The starting design is a nanobody, modelled with all three CDR loops against its target, a predicted URI-domain endonuclease from the FCB group of bacteria.

The target reads: MESSYVYILTNKLHTVLYVGVTTSLSRRMKEHAAGQSAFTRRYNVHKLIYAEEYRDVRDAIAREKQIKSWSRKRKIGLIDSQNSLWKDLSDGFV

The nanobody, numbered sequentially, reads: QVQLVESGGGSAQPGGSLRLSCAVSGSTSISNNMGWFRQAPGKQRELVARINSVFNRTNYADSVKGRFTISRDNGWNTVYLQSNSLKPEDSAVYYCNVILPPPDSPSQESYWGQGTQVTVSS

CDR1 lies along a target strand, where binder I30 forms a backbone hydrogen bond with target E53, and framework R72 adds a salt bridge to that glutamate. In CDR2, V54 and F55 rest on target L89 and its neighbours. CDR3 reaches the helices, with P106 against target W70 and R74, and Q108 hydrogen-bonded to target Y50. All structures and binding effects here are model predictions, not experimental findings. Substitutions are always in the binder, and each mutant is compared with the baseline, the best design so far.

Is the T28K+N56K mutant predicted to bind more strongly or more weakly? More strongly, and it becomes the baseline. In CDR1, lysine keeps the threonine's contacts with target Y54 and D59 and adds a salt bridge to the aspartate. In CDR2, N56 only grazed target G92, whereas K56 lies against target G92 and F93. Either lysine could be responsible.

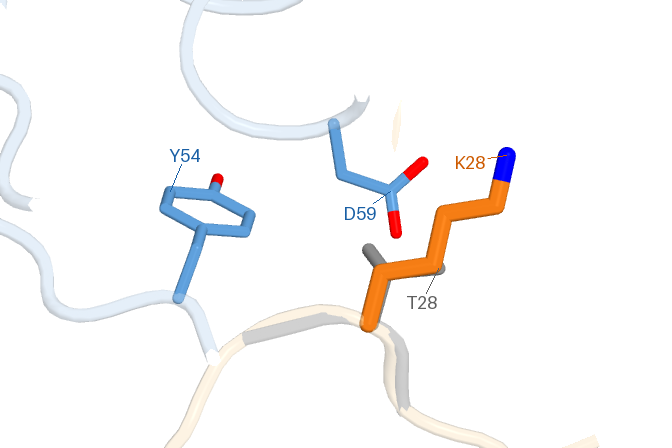
T28K beside target Y54 and D59, with the old side chain gray, the new one orange and target residues blue. The close-ups each come from a single predicted structure, whose polar contacts are dashed; some don't hold up in repeat predictions, and the text doesn't count them.

Is predicted binding preserved with S29R+S105W+P106W+S107E? No, it is greatly reduced. W105 gains contact with target R74, G77 and L78, but W106 gives up the proline's seat on target W70 and R74, and neither R29 nor E107 finds a steady partner. The nanobody shifts and K28 loses its salt bridge, perhaps because so much added bulk cannot fit the old arrangement.

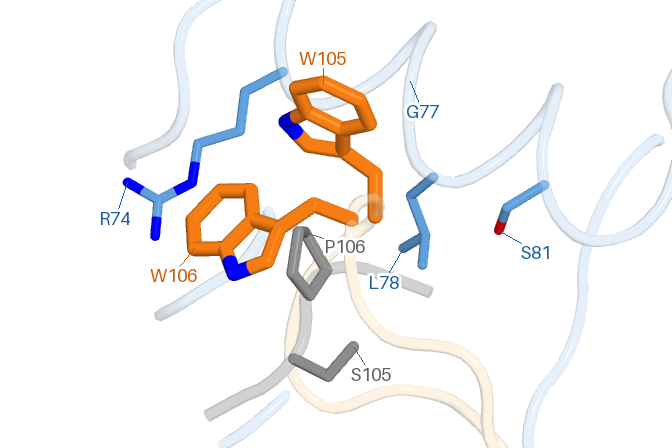
S105W and P106W near target R74, G77, L78 and S81, with the old binder laid onto the new pose.

Does computed binding rise after S29Y+R57D? No, it falls sharply. S29 was hydrogen-bonded to the backbone of target E53. R57, in CDR2, sat near the like charge of target K87, so an aspartate looks attractive. But the model cannot place this mutant reliably, leaving no contacts to explain the fall.

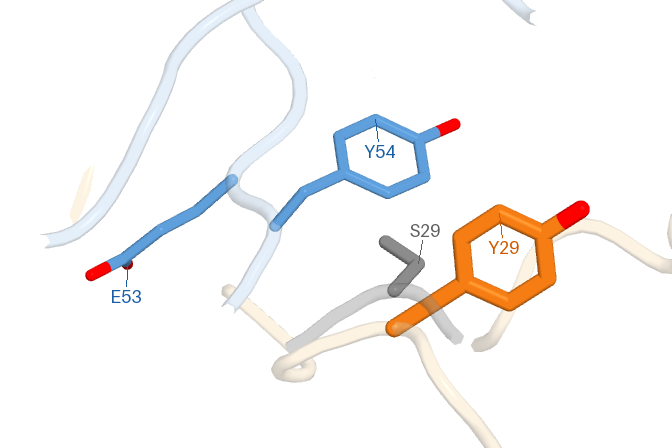
S29Y with target E53 and Y54.

How does predicted binding shift, if at all, with K28T+K56G+D104N+Q108T? Far downward. Removing the lysines costs the salt bridge to target D59 and the contact with target F93. In CDR3, N104 keeps the aspartate's hydrogen bonds, while the shorter T108 bonds to target S81 but no longer to Y50. Any of these losses could contribute.

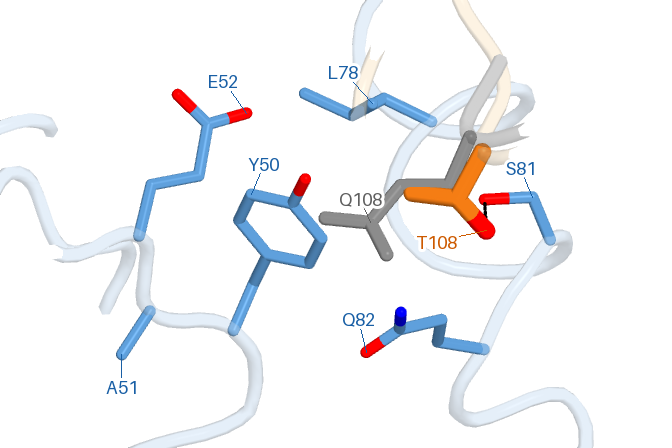
Q108T among target Y50, E52, S81 and Q82.

Should we expect stronger or weaker binding from D104N+Q108L? Much weaker. Leucine leans on target S81 and Q82 but loses the glutamine's hydrogen bonds to target Y50 and S81. N104 holds target Q66 and lets go of R74. New bonds from the loop's backbone to target R63 apparently do not compensate.

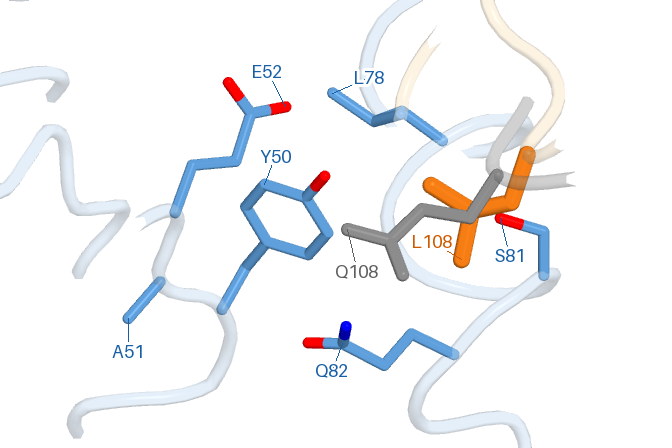
Q108L near target Y50, S81 and Q82.

Does modelled binding hold up with S29A+V54I+S105L+Q108L? No, it is reduced. L108 again cannot hydrogen-bond to target Y50, a plausible cost. I54 trades target Q82 and L89 for A51, and its neighbour F55 loses target N83 and K87. A29 drops the serine's hydrogen bond, and position 105 stays peripheral.

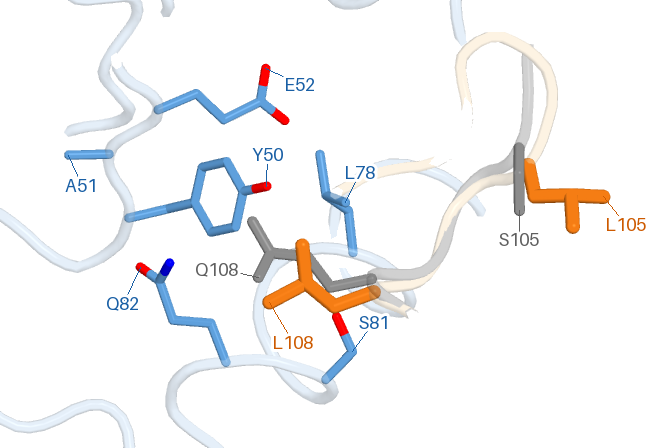
Q108L and S105L with target Y50, L78, S81 and Q82.

Is binding predicted to rise after K28Y+S29A? No, it falls a long way. Both new residues still touch target Y54, but alanine cannot bond to the backbone of target E53, and uncharged tyrosine meets target D59 without a salt bridge. Losing that charge pair may matter, though it is not isolated here.

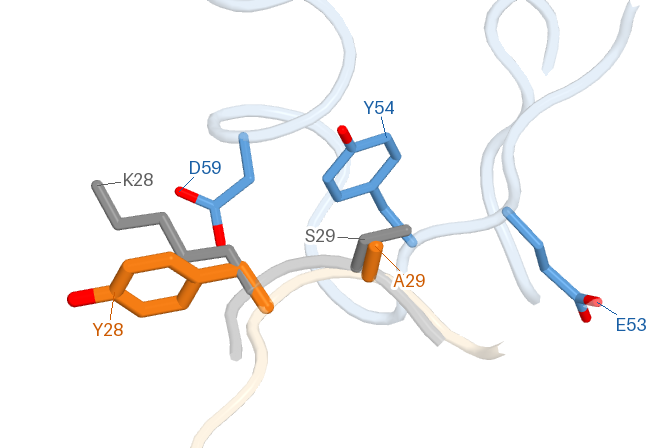
K28Y and S29A beside target E53, Y54 and D59.

Which way does computed binding move with S29A+P102V? Upward, making this the baseline. A29 keeps target Y54 without the serine's hydrogen bond, and V102, like the proline, only brushes target R63. Elsewhere, binder N32 bonds to the backbone of target A51 and D104 engages target Q66 more closely, while P106 and Q108 lose backbone bonds. Replacing proline may let CDR3 resettle, but the contacts give no clear explanation.

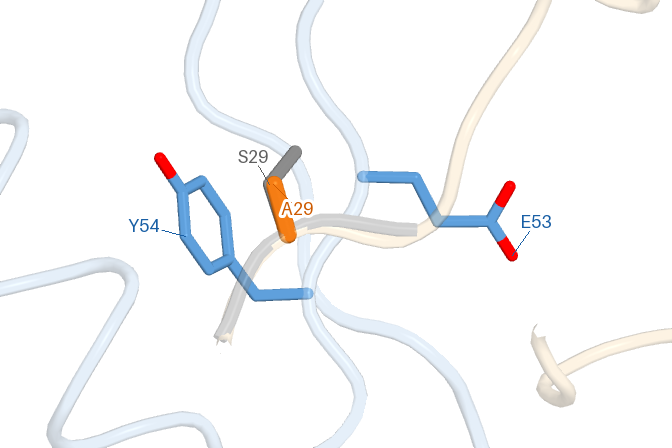
S29A beside target E53 and Y54.

Stronger or weaker: what is predicted for I30E+N32T+S105G+P106D? Far weaker. D106 gains a salt bridge to target R74, and G105 a backbone bond to target R63. In CDR1, however, E30 puts a negative charge beside target E53, T32 loses the bond to target A51, and the K28 salt bridge disappears. The damage there may outweigh the gains.

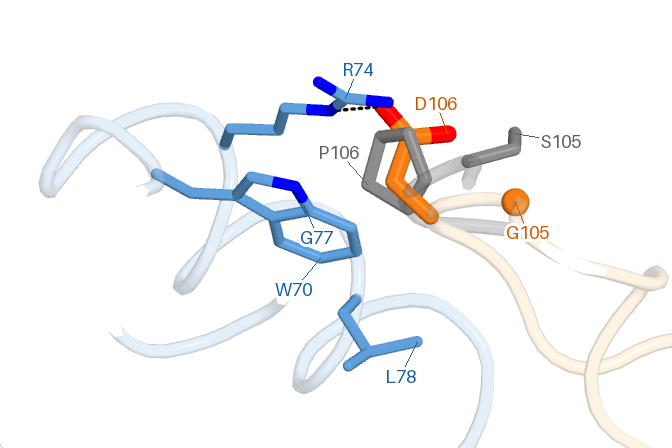
P106D and S105G near target W70, R74, G77 and L78.

Is binding expected to be preserved with V102I+P106Y? No, it declines. I102 is as marginal as the valine. Y106 keeps target W70 and R74 and bonds to the backbone of L78, but covers less of that helix than proline did. Binder N32 and D104 also lose their recent gains, suggesting a less snug fit.

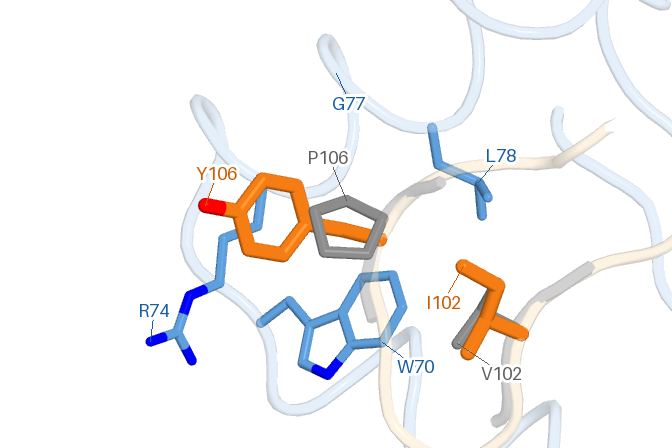
P106Y and V102I with target W70, R74, G77 and L78.

Does predicted binding rise after S53T+V54I+F55E+D104S? Yes, and this is the new baseline. Where valine touched target Q82 and L89, isoleucine now nestles among target Y5, L25, A51 and L89, a suitably hydrophobic patch. E55 keeps target L89 and turns a plain contact with K87 into a salt bridge. T53 and S104 make only glancing contact, while binder N32 now bonds to target E53. The CDR2 fit is the likeliest gain, although V54I did not achieve it in its earlier combination.

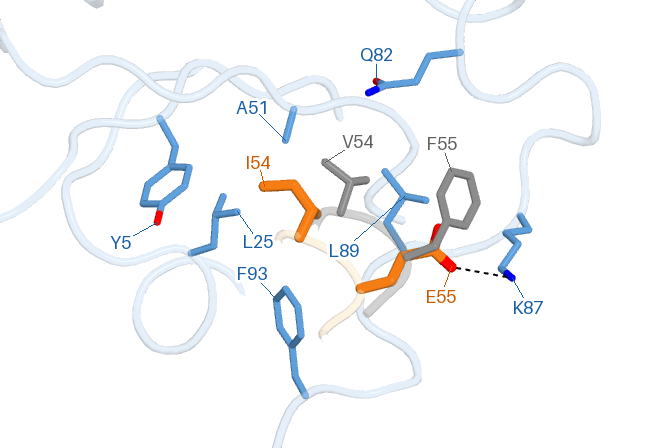
V54I and F55E among target Y5, L25, A51, K87 and L89.

What shift, if any, is computed for P101R+P106Q? A large one downward. P101 simply rested on target E52. Arginine forms a salt bridge there and bonds to target Y50 and S81, but also approaches the positive target R63. Q106 leaves target W70 and R74, and binder P103 loses its backbone bonds. The rigid prolines may have been holding the loop in shape.

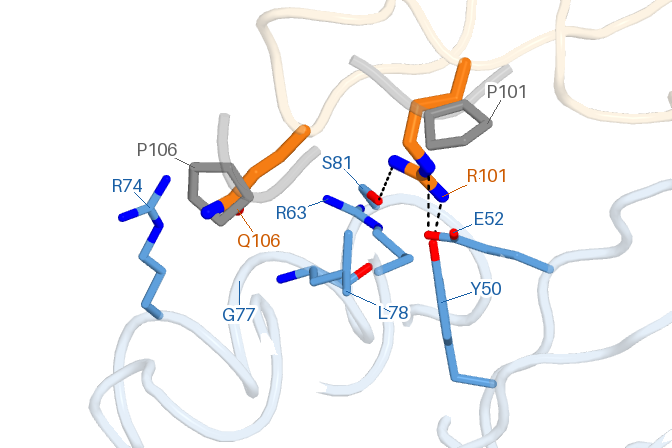
P101R and P106Q near target Y50, E52, R63, R74 and L78.

Is I54F+E55D predicted to be the stronger or the weaker binder? The weaker. The phenylalanine reaches target Q82 and F93 but leaves Y5 and L25. Aspartate keeps the glutamate's charge yet loses target K87 and L89, probably because it is one carbon shorter.

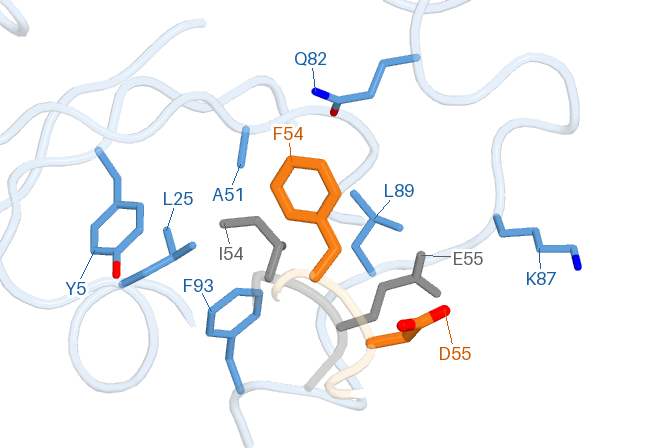
I54F and E55D among target Y5, L25, K87, L89 and F93.

Is modelled binding preserved with P103I+S105Y? Yes, essentially, and the baseline stays. I103 keeps the backbone bond to target Q66 but not the one to R63. Y105 hardly engages the target, much like the serine, which may be why its bulk is tolerated.

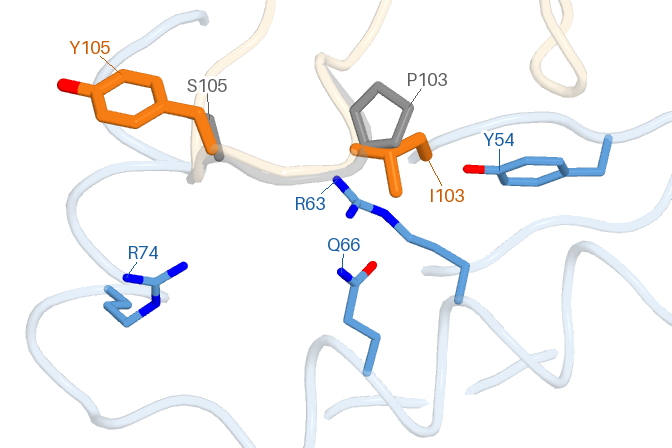
P103I and S105Y near target R63, Q66 and R74.

Should we expect binding to rise after K28R+I30W+S105M+P106I? No, it drops steeply. R28 and W30 reproduce the old contacts, M105 stays peripheral, and I106 keeps target W70 and R74 but loses the backbone bond to L78. The salt bridge from binder E55 to target K87 also goes, hinting at a disturbance beyond the substituted sites.

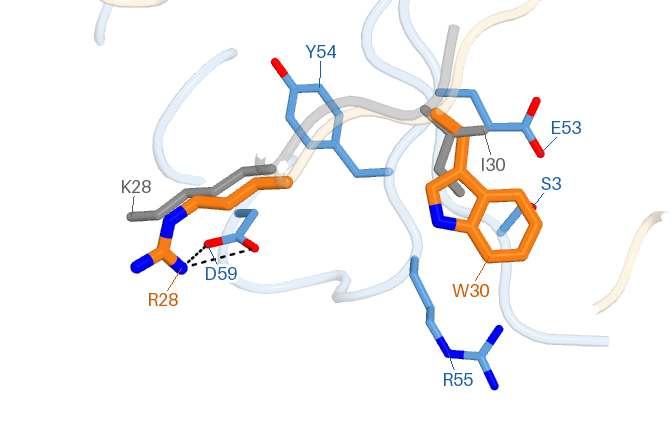
I30W and K28R beside target E53, Y54, R55 and D59.

Where does predicted binding go with I30L+P101I? Far down. L30 stays on target E53 while swapping R55 for Y54, and I101 still touches target E52. Such modest local changes explain little, but binder N32, P106 and Q108 all lose hydrogen bonds, so the original shapes may help position their neighbours.

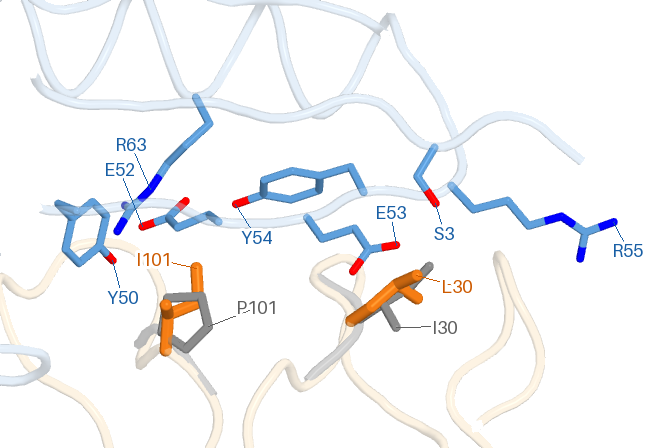
I30L and P101I near target E52, E53, Y54 and R55.

Does I30N+S107Q give stronger or weaker computed binding? Weaker. N30 adds a hydrogen bond to target E53 but loses the isoleucine's contact with target R55. Position 107 remains at the fringe, while binder Q108 loosens on target Y50 and S81. The extra polar bond seems a poor exchange.

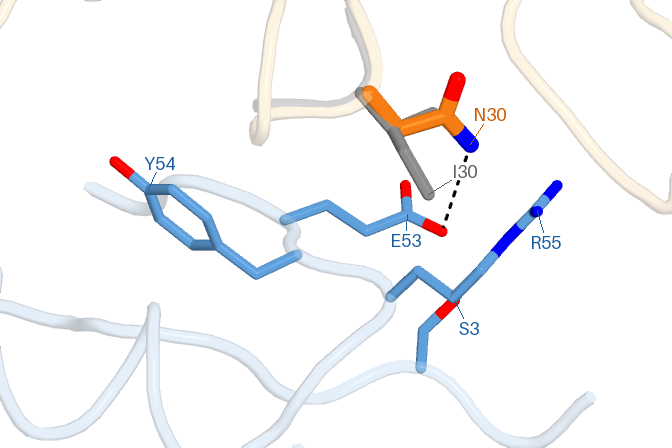
I30N beside target E53, Y54 and R55.

Is predicted binding maintained with A29L+S107Y? No, it is much reduced. L29 touches target Y54 as alanine did, and Y107 merely skims target S81. Binder E55 loses its salt bridge to target K87 and P103 its bond to target R63. The larger side chains may nudge the binder, though their own contacts do not account for the result.

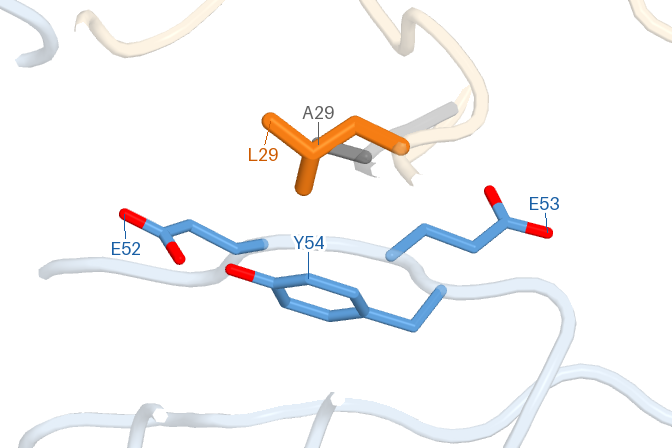
A29L beside target E52, E53 and Y54.

The best design overall therefore carries T28K+S29A+S53T+V54I+F55E+N56K+P102V+D104S. It has a confidently modelled interface and is predicted to bind far better than the start.

Its sequence is: QVQLVESGGGSAQPGGSLRLSCAVSGSKAISNNMGWFRQAPGKQRELVARINTIEKRTNYADSVKGRFTISRDNGWNTVYLQSNSLKPEDSAVYYCNVILPVPSSPSQESYWGQGTQVTVSS

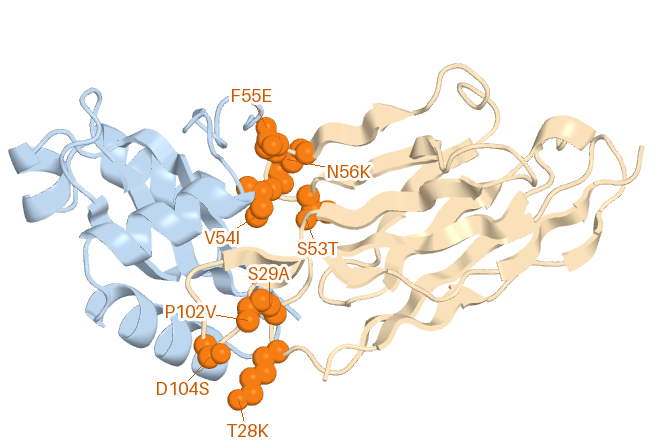
The final complex, with the target pale blue, the binder pale orange and side chains that differ from the start as orange spheres.

What, then, does this target want? Because substitutions always came in groups, each preference is an inference. In CDR1, the predictions favor a positive charge at 28 for target D59, a small residue at 29, and isoleucine at 30, with binder N32 and R72 holding target E53. In CDR2, they favor isoleucine at 54 for the hydrophobic patch around target Y5, L25, A51 and L89, glutamate at 55 to reach target K87, and lysine at 56 against target F93. In CDR3, they favor proline at 101 by target E52, proline at 106 on target W70 and R74, and glutamine at 108 to bond with target Y50, while positions 102 to 105 look more forgiving. They argue against bulk at 29, a negative charge at 30, a shorter acid at 55, and giving up P101, P106 or I30 for an extra polar contact.